Editing a nanobody against a RelE/ParE family toxin

The target is a bacterial RelE/ParE family toxin from a type II toxin-antitoxin system.

Target sequence: MSAVDHYAATAGPRVAAGFVDALEAALRHIGQHPRSGSPRFGQELDLPGLRCWGLKRYPYLAFYIEREDHIDLWRVLHSKQDIPAWLQGLAD

Starting nanobody, numbered sequentially along the chain: EVQLVESGGGVVQPGGSLRLSCAASGFTLSNDILYWYRQAAGIERELIASIINGGLTLYADSVKGRFTISRDNSENTMYLQMNSLRAEDTGLYYCVKLSRFIRIRSGNFHVWGQGTLVTVSS

Modelled complex:
Amino acid sequence: MSAVDHYAATAGPRVAAGFVDALEAALRHIGQHPRSGSPRFGQELDLPGLRCWGLKRYPYLAFYIEREDHIDLWRVLHSKQDIPAWLQGLAD
Amino acid sequence: EVQLVESGGGVVQPGGSLRLSCAASGFTLSNDILYWYRQAAGIERELIASIINGGLTLYADSVKGRFTISRDNSENTMYLQMNSLRAEDTGLYYCVKLSRFIRIRSGNFHVWGQGTLVTVSS
Repeated sequence: MSAVDHYAATAGPRVAAGFVDALEAALRHIGQHPRSGSPRFGQELDLPGLRCWGLKRYPYLAFYIEREDHIDLWRVLHSKQDIPAWLQGLAD
Repeated sequence: EVQLVESGGGVVQPGGSLRLSCAASGFTLSNDILYWYRQAAGIERELIASIINGGLTLYADSVKGRFTISRDNSENTMYLQMNSLRAEDTGLYYCVKLSRFIRIRSGNFHVWGQGTLVTVSS
């Protein structure tokens, strides 16, 4: 925990480069297996169809809805953000 | 239609500064994930800066402390302030946005601008 606190204070560029690779891998997975994502937030917030998938090695979640012929990507959020607040601001 | 148009590139001496702009149309920047990439001739594209949801900014080691990414929501424009420029910063600079509409079969996750050329030479 203490080592993590040290790194968190200086989020380095190496973290930035790896983040996009992890994000692209997550999006690829979601495209291939759209029903594998967790429906937990969608169920808790009454947002039908909403799922999320975690980025490997990063504390981020990609939130999406499967549509007929594409993935509707809503947000990519840090797990410590106020996720309910961010997701509820997207209600059309 | 979603478009990203970069500007502000040019020729500058080592140690100089440039400010790149990325004007967005067809969407509002405030809630999107945005990046700056660069590409030198014969080299793979390099991610150099990003703005993530919640306003967190991330930088590559190669530019940390010299470059600053920012966003002006009233002008729907993202910026890259580039200070203490070096010869290795020469390249084509791209503004990039994470797509919210991902076609399952295409594998295309990002919308790219056309690029603006930065040349650092004496």

All structures and outcomes here are computed predictions, and none has been tested by experiment.

The starting nanobody is the first parent, the design that each variant is built on and compared with until a better one replaces it. Its I102, in CDR3, rests against target L27 and shares a backbone hydrogen bond with target I71. Is I102→L predicted to raise, lower or preserve binding?

Prediction: It preserves it, and the parent stays. Leucine keeps the hydrogen bond and touches target I71 and L73 as well as L27. Either hydrophobic shape seems adequate here.

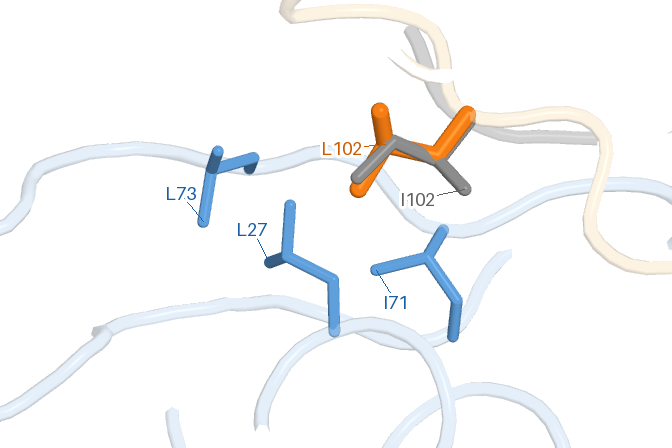
I102→L beside target L27, I71 and L73, with the old side chain in gray, the new one in orange and target residues in blue. In every panel, a dashed line is a polar contact in that particular model; the text goes by what most predictions agree on, which may be fewer bonds.

Binder N53, in CDR2, hydrogen-bonds to the backbone of target V76 and lies against V76 and L77, while its own backbone bonds to target Q81. Would N53→H be expected to raise or lower binding?

Prediction: Neither; binding is likely unchanged, so N53 remains. Histidine retains the bond to V76 and leans on target R75 in place of the other contacts, while binder L98 picks up target L27. It looks like an even trade.

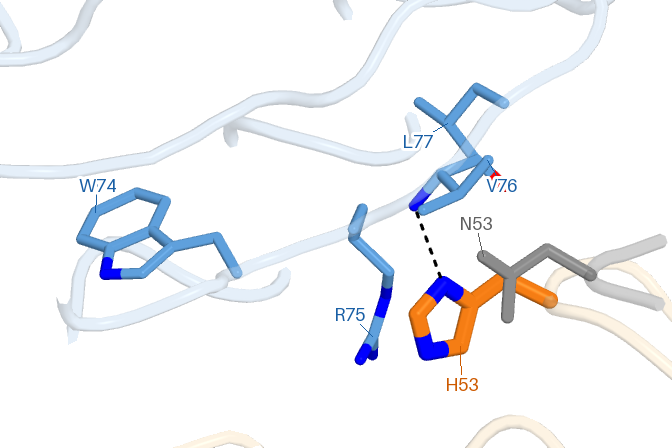
N53→H with target W74, R75, V76 and L77.

In CDR3, binder F101 sits against target H70. Does the F101→H variant enhance predicted binding?

Prediction: No, binding is unaltered, and the edit is dropped. Histidine stays against H70 and adds a hydrogen bond to it. Such a bond may bring little when it merely replaces bonds to water.

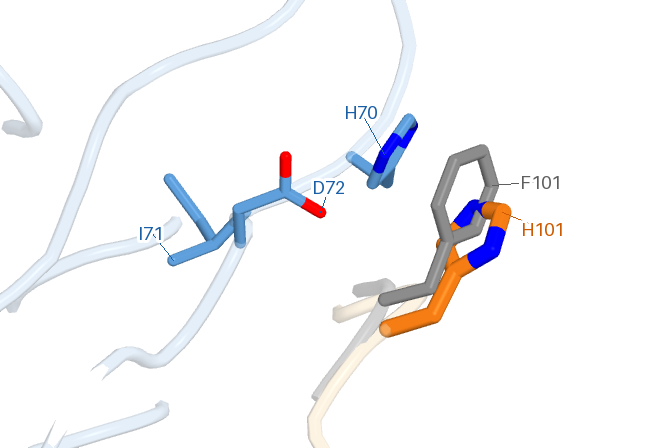
F101→H with target H70, I71 and D72.

Arginine would put a long, charged side chain where that same phenylalanine meets target H70. Does F101→R make the modelled nanobody bind better?

Prediction: No, binding stays about the same, and F101 is retained. Arginine also touches and hydrogen-bonds to H70, while binder N31 and N53 lose their packing against target R75 and V76, respectively. The position appears to accept quite different chemistries.

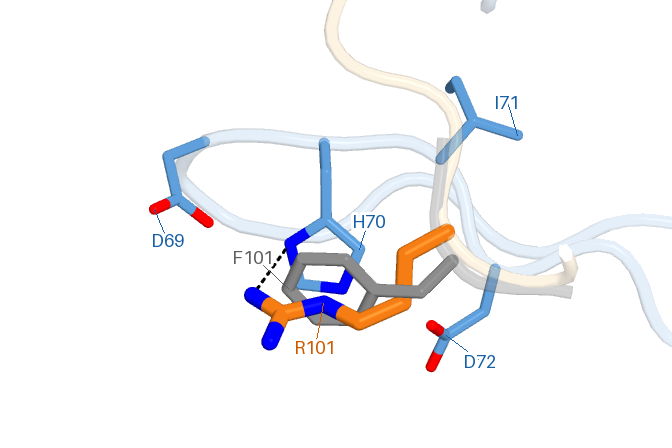
F101→R with target D69, H70, I71 and D72.

Binder G54, in CDR2, only grazes target Q81 and W86. What happens to predicted binding with G54→D?

Prediction: Very little, so glycine stays. Aspartate just brushes target H78 and Q81, apparently finding no partner for its charge. Elsewhere, binder N53 stops packing against target V76, and the salt bridge from binder R103 to target D69 disappears.

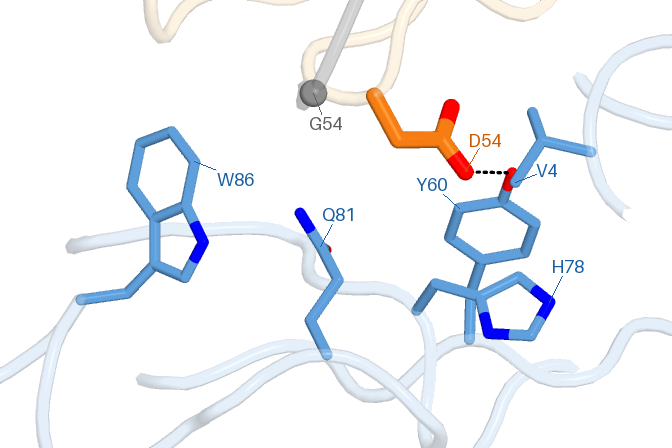
G54→D with target V4, Y60, H78, Q81 and W86.

Further along CDR2, binder Y59 makes marginal contact with target A16. Is Y59→R computed to raise, lower or preserve binding?

Prediction: It preserves it, and the parent is unchanged. Arginine only skims target R14, and binder N53 again loses its packing against target V76. Position 59 probably lies too far out to matter much.

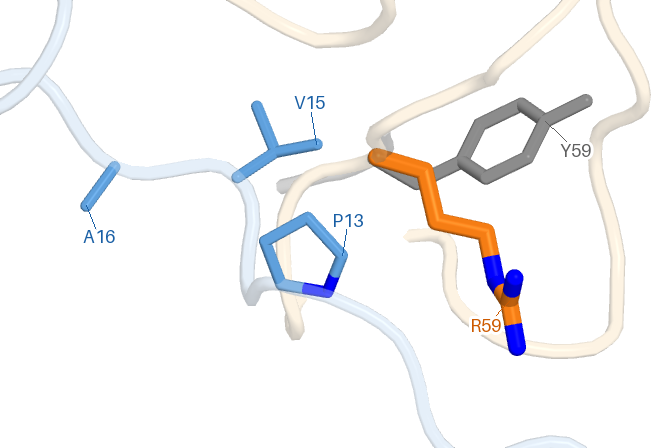
Y59→R with target P13, V15 and A16.

Binder R100, in CDR3, hydrogen-bonds to the backbone of target L73 through both its backbone and its side chain, but its positive charge sits close to target R75. Relative to the parent, would R100→T be expected to raise or lower binding?

Prediction: Neither, most likely, and R100 stays. Threonine keeps only the backbone pairing with L73. Relief from charge repulsion may offset the lost side-chain bond.

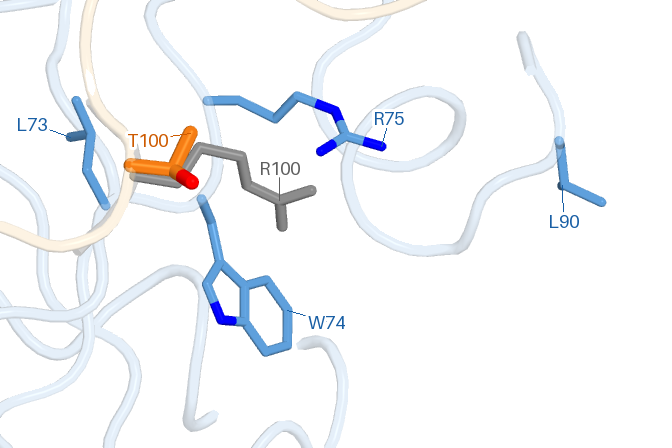
R100→T with target L73, W74, R75 and L90.

A large ring could reach further than binder G54, which scarcely meets target Q81 and W86. Does the G54→F variant enhance modelled binding?

Prediction: No, binding is about the same, and the edit is set aside. Phenylalanine settles against W86, but the pose shifts and binder N53 gives up its packing against target V76. Neither charge nor bulk has helped at this position.

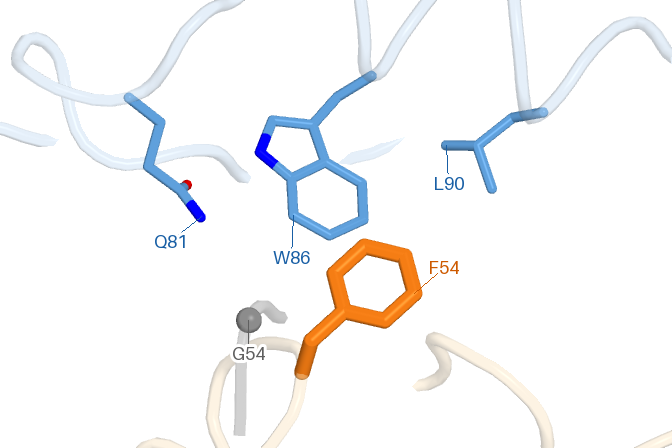
G54→F with target Q81, W86 and L90.

Binder H110, late in CDR3, lies against E24 on a target helix. Is H110→Y predicted to make the nanobody bind better?

Prediction: Yes, binding goes up, and this variant becomes the parent. Tyrosine keeps the contact and adds a hydrogen bond to E24, plausibly because its longer reach brings a hydroxyl to the carboxylate. Other changes may contribute: binder N31 gains target W86 and binder I33 gains target F19, while binder N53 no longer packs against target V76.

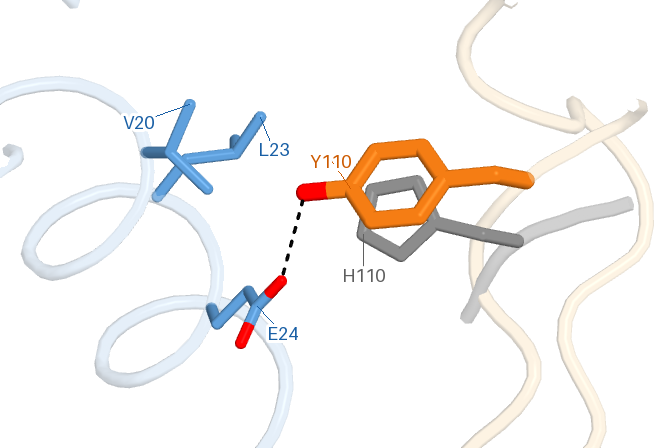
H110→Y with target V20, L23 and E24.

In the parent carrying Y110, binder S99 of CDR3 has only a glancing contact with target L73. What happens to computed binding with S99→P?

Prediction: It gets weaker, so serine stays. The variant cannot be placed reliably on the target, leaving no contacts to explain the result. Proline restricts the backbone and might distort the stretch where neighbouring binder R100 pairs with L73.

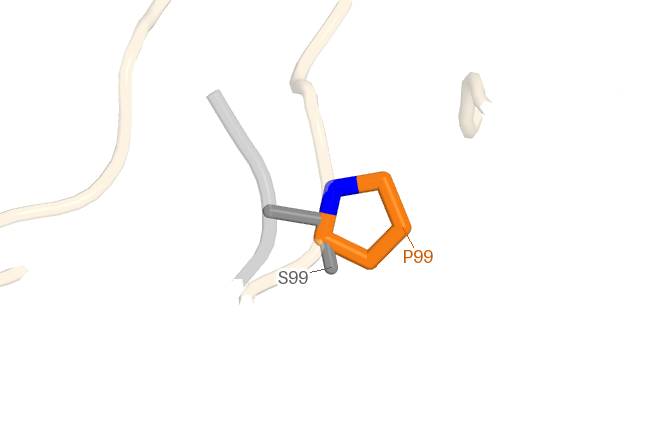
S99→P, with no target residue near enough to draw.

Next door, binder L98 nestles against target L23 and L73. Is L98→Y expected to raise, lower or preserve binding?

Prediction: It lowers it, and leucine is kept. The modelled pose is too uncertain to read contacts from. One reasonable guess is that a larger ring with a polar tip fits poorly between the target's leucines.

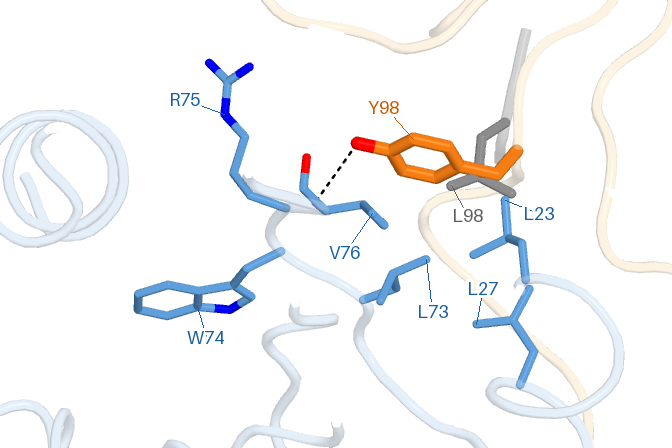
L98→Y with target L23, L27, L73, W74, R75 and V76.

In this parent, binder R100 pairs backbone to backbone with target L73 and still lies near the like charge of target R75. Would R100→S be expected to raise or lower binding?

Prediction: Neither; binding is likely unchanged, and arginine remains. The pose shifts, but serine holds the backbone bond to L73. That bond, which needs no particular side chain, seems to be the position's main contribution in this parent.

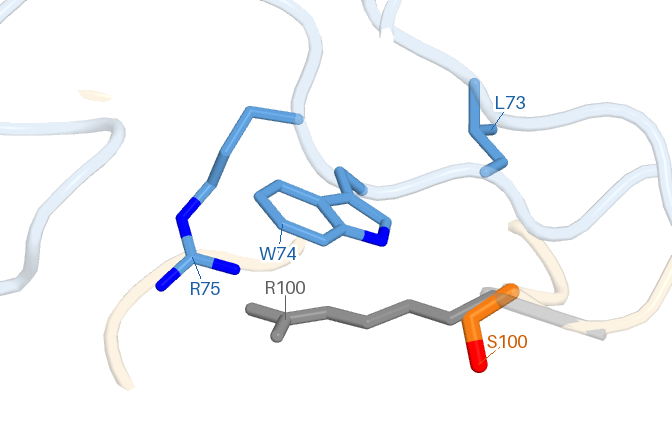
R100→S with target L73, W74 and R75.

Binder N31, in CDR1, now rests on target W86. Does the N31→F variant enhance predicted binding?

Prediction: No, binding is unaltered, so N31 stays. Phenylalanine rests on the same tryptophan and finds no further partner, which suggests that an aromatic ring offers no advantage here.

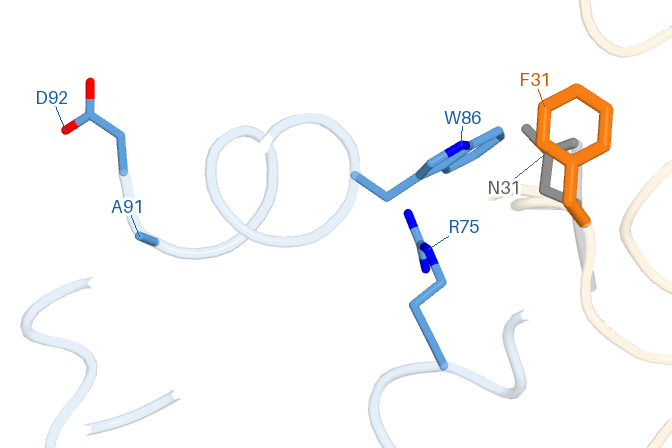
N31→F with target R75, W86, A91 and D92.

Binder N53 currently hydrogen-bonds to the backbone of target V76 and touches target L77. Does N53→D make the modelled nanobody bind better?

Prediction: Yes, binding goes up, and D53 joins Y110 in the parent. Aspartate keeps the hydrogen bond, lies against target R75 and V76, and forms a salt bridge with R75. The pose shifts, parting binder N31 from target W86 and binder I33 from target F19. The negative charge is the likely benefit, since histidine also reached R75, in the earlier parent, without a gain.

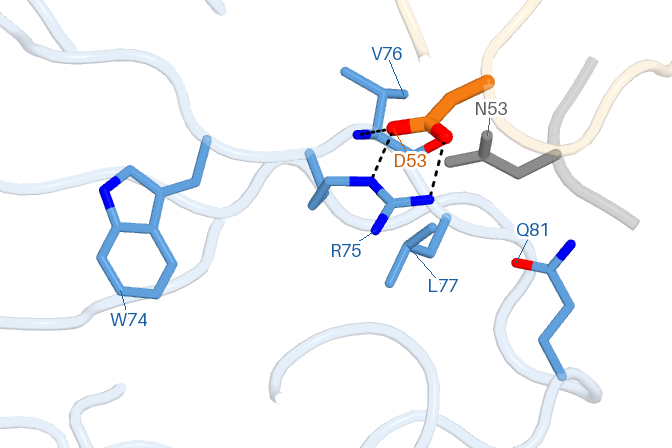
N53→D with target W74, R75, V76, L77 and Q81.

In CDR1, binder I33 presses against target V76. What happens to predicted binding if we go with I33→L?

Prediction: It gets much weaker, and isoleucine is retained. Leucine still touches V76, but binder L98 loses target L23. Moving the side chain's branch point may upset the neighbouring hydrophobic packing, though the contacts hardly account for so large a drop.

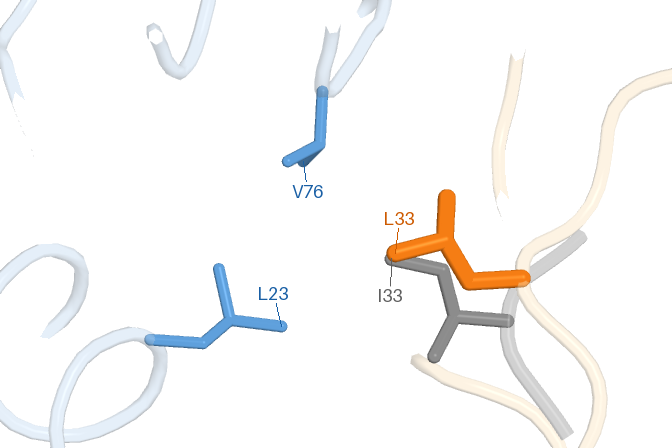
I33→L with target L23 and V76.

With D53 and Y110 in place, binder R100 keeps its backbone pairing with target L73, and its side chain hydrogen-bonds to the backbone of target L73 and W74. On this parent, is R100→T predicted to raise, lower or preserve binding?

Prediction: It lowers it, so R100 stays. Threonine retains only the backbone pairing, and packing is lost between binder L47 and target V20 and between binder D53 and target R75. The same edit was neutral in the starting design. Arginine may be worth more now that it reaches W74 and D53 offsets the charge of R75, a reminder that an edit's effect depends on its parent.

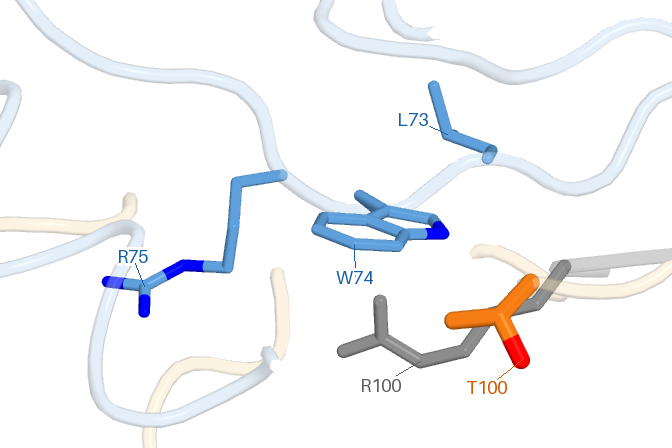
R100→T in the parent carrying D53 and Y110, with target L73, W74 and R75.

Binder R103, in CDR3, forms a salt bridge with D69 in a target loop. Would R103→N be expected to raise or lower binding?

Prediction: Neither, most likely, and the parent stands. The pose shifts, the bridge is gone, and asparagine only brushes target H70. A salt bridge exposed to water often contributes little, which may be the case here.

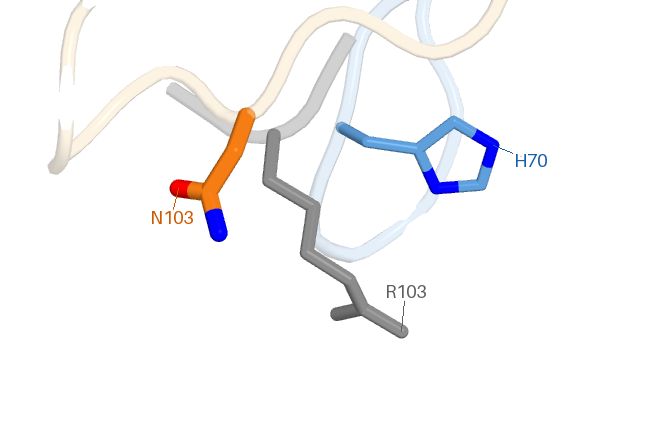
R103→N near target H70, with the old binder laid onto the new pose.

Binder I52, in CDR2, sits against the aromatic rings of target F19 and Y60. Does the I52→L variant enhance computed binding?

Prediction: Yes, it enhances binding, and L52 is carried forward. Leucine touches the same rings, while binder L58 loses a contact with F19. The contacts do not explain the gain, though leucine's shape may simply fit the rings more comfortably.

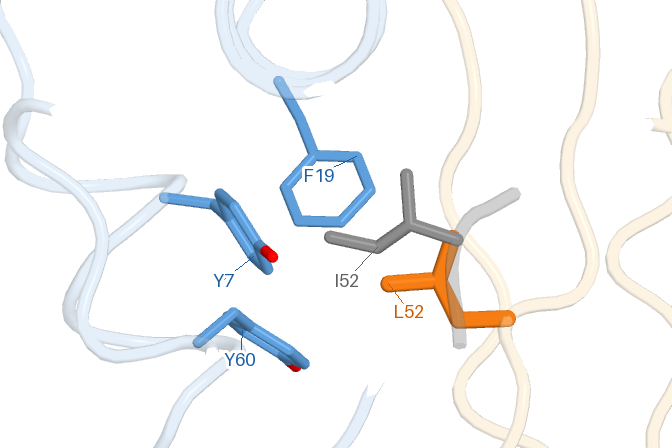
I52→L with target Y7, F19 and Y60.

The best design overall combines H110→Y, N53→D and I52→L. It is predicted to bind far better than the starting nanobody, with moderate confidence in the modelled interface.

Final nanobody: EVQLVESGGGVVQPGGSLRLSCAASGFTLSNDILYWYRQAAGIERELIASILDGGLTLYADSVKGRFTISRDNSENTMYLQMNSLRAEDTGLYYCVKLSRFIRIRSGNFYVWGQGTLVTVSS

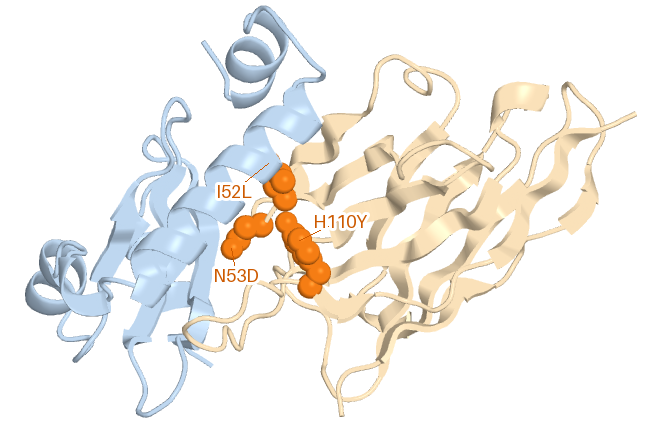
The whole final complex, with the target in pale blue, the binder in pale orange and side chains that differ from the start as orange spheres.

Against this target, the predictions favor closely fitted aliphatic side chains on the hydrophobic surface: leucine at binder position 52 against target F19 and Y60, isoleucine at 33 against target V76, and leucine at 98 against target L23, L27 and L73. Shape matters, since exchanging isoleucine for leucine is predicted to help at 52, hurt greatly at 33 and make no difference at 102.

Around that surface, they favor aspartate at binder position 53 to pair with target R75, and tyrosine at 110 to hydrogen-bond with target E24. The backbone of binder residues 100 and 102 pairs with the target strand at L73 and I71, and arginine is preferred to threonine at 100 once D53 and Y110 are present. Binder Y35 on target V20 and binder F109 on target E24, L27 and R28 appear in both the starting and final interfaces, though no edit probes them.

The predictions argue against proline at binder position 99, tyrosine at 98 and leucine at 33. They show little to gain from the edits tried at 31, 54, 59, 101, 102 and 103, even where those edits add a contact.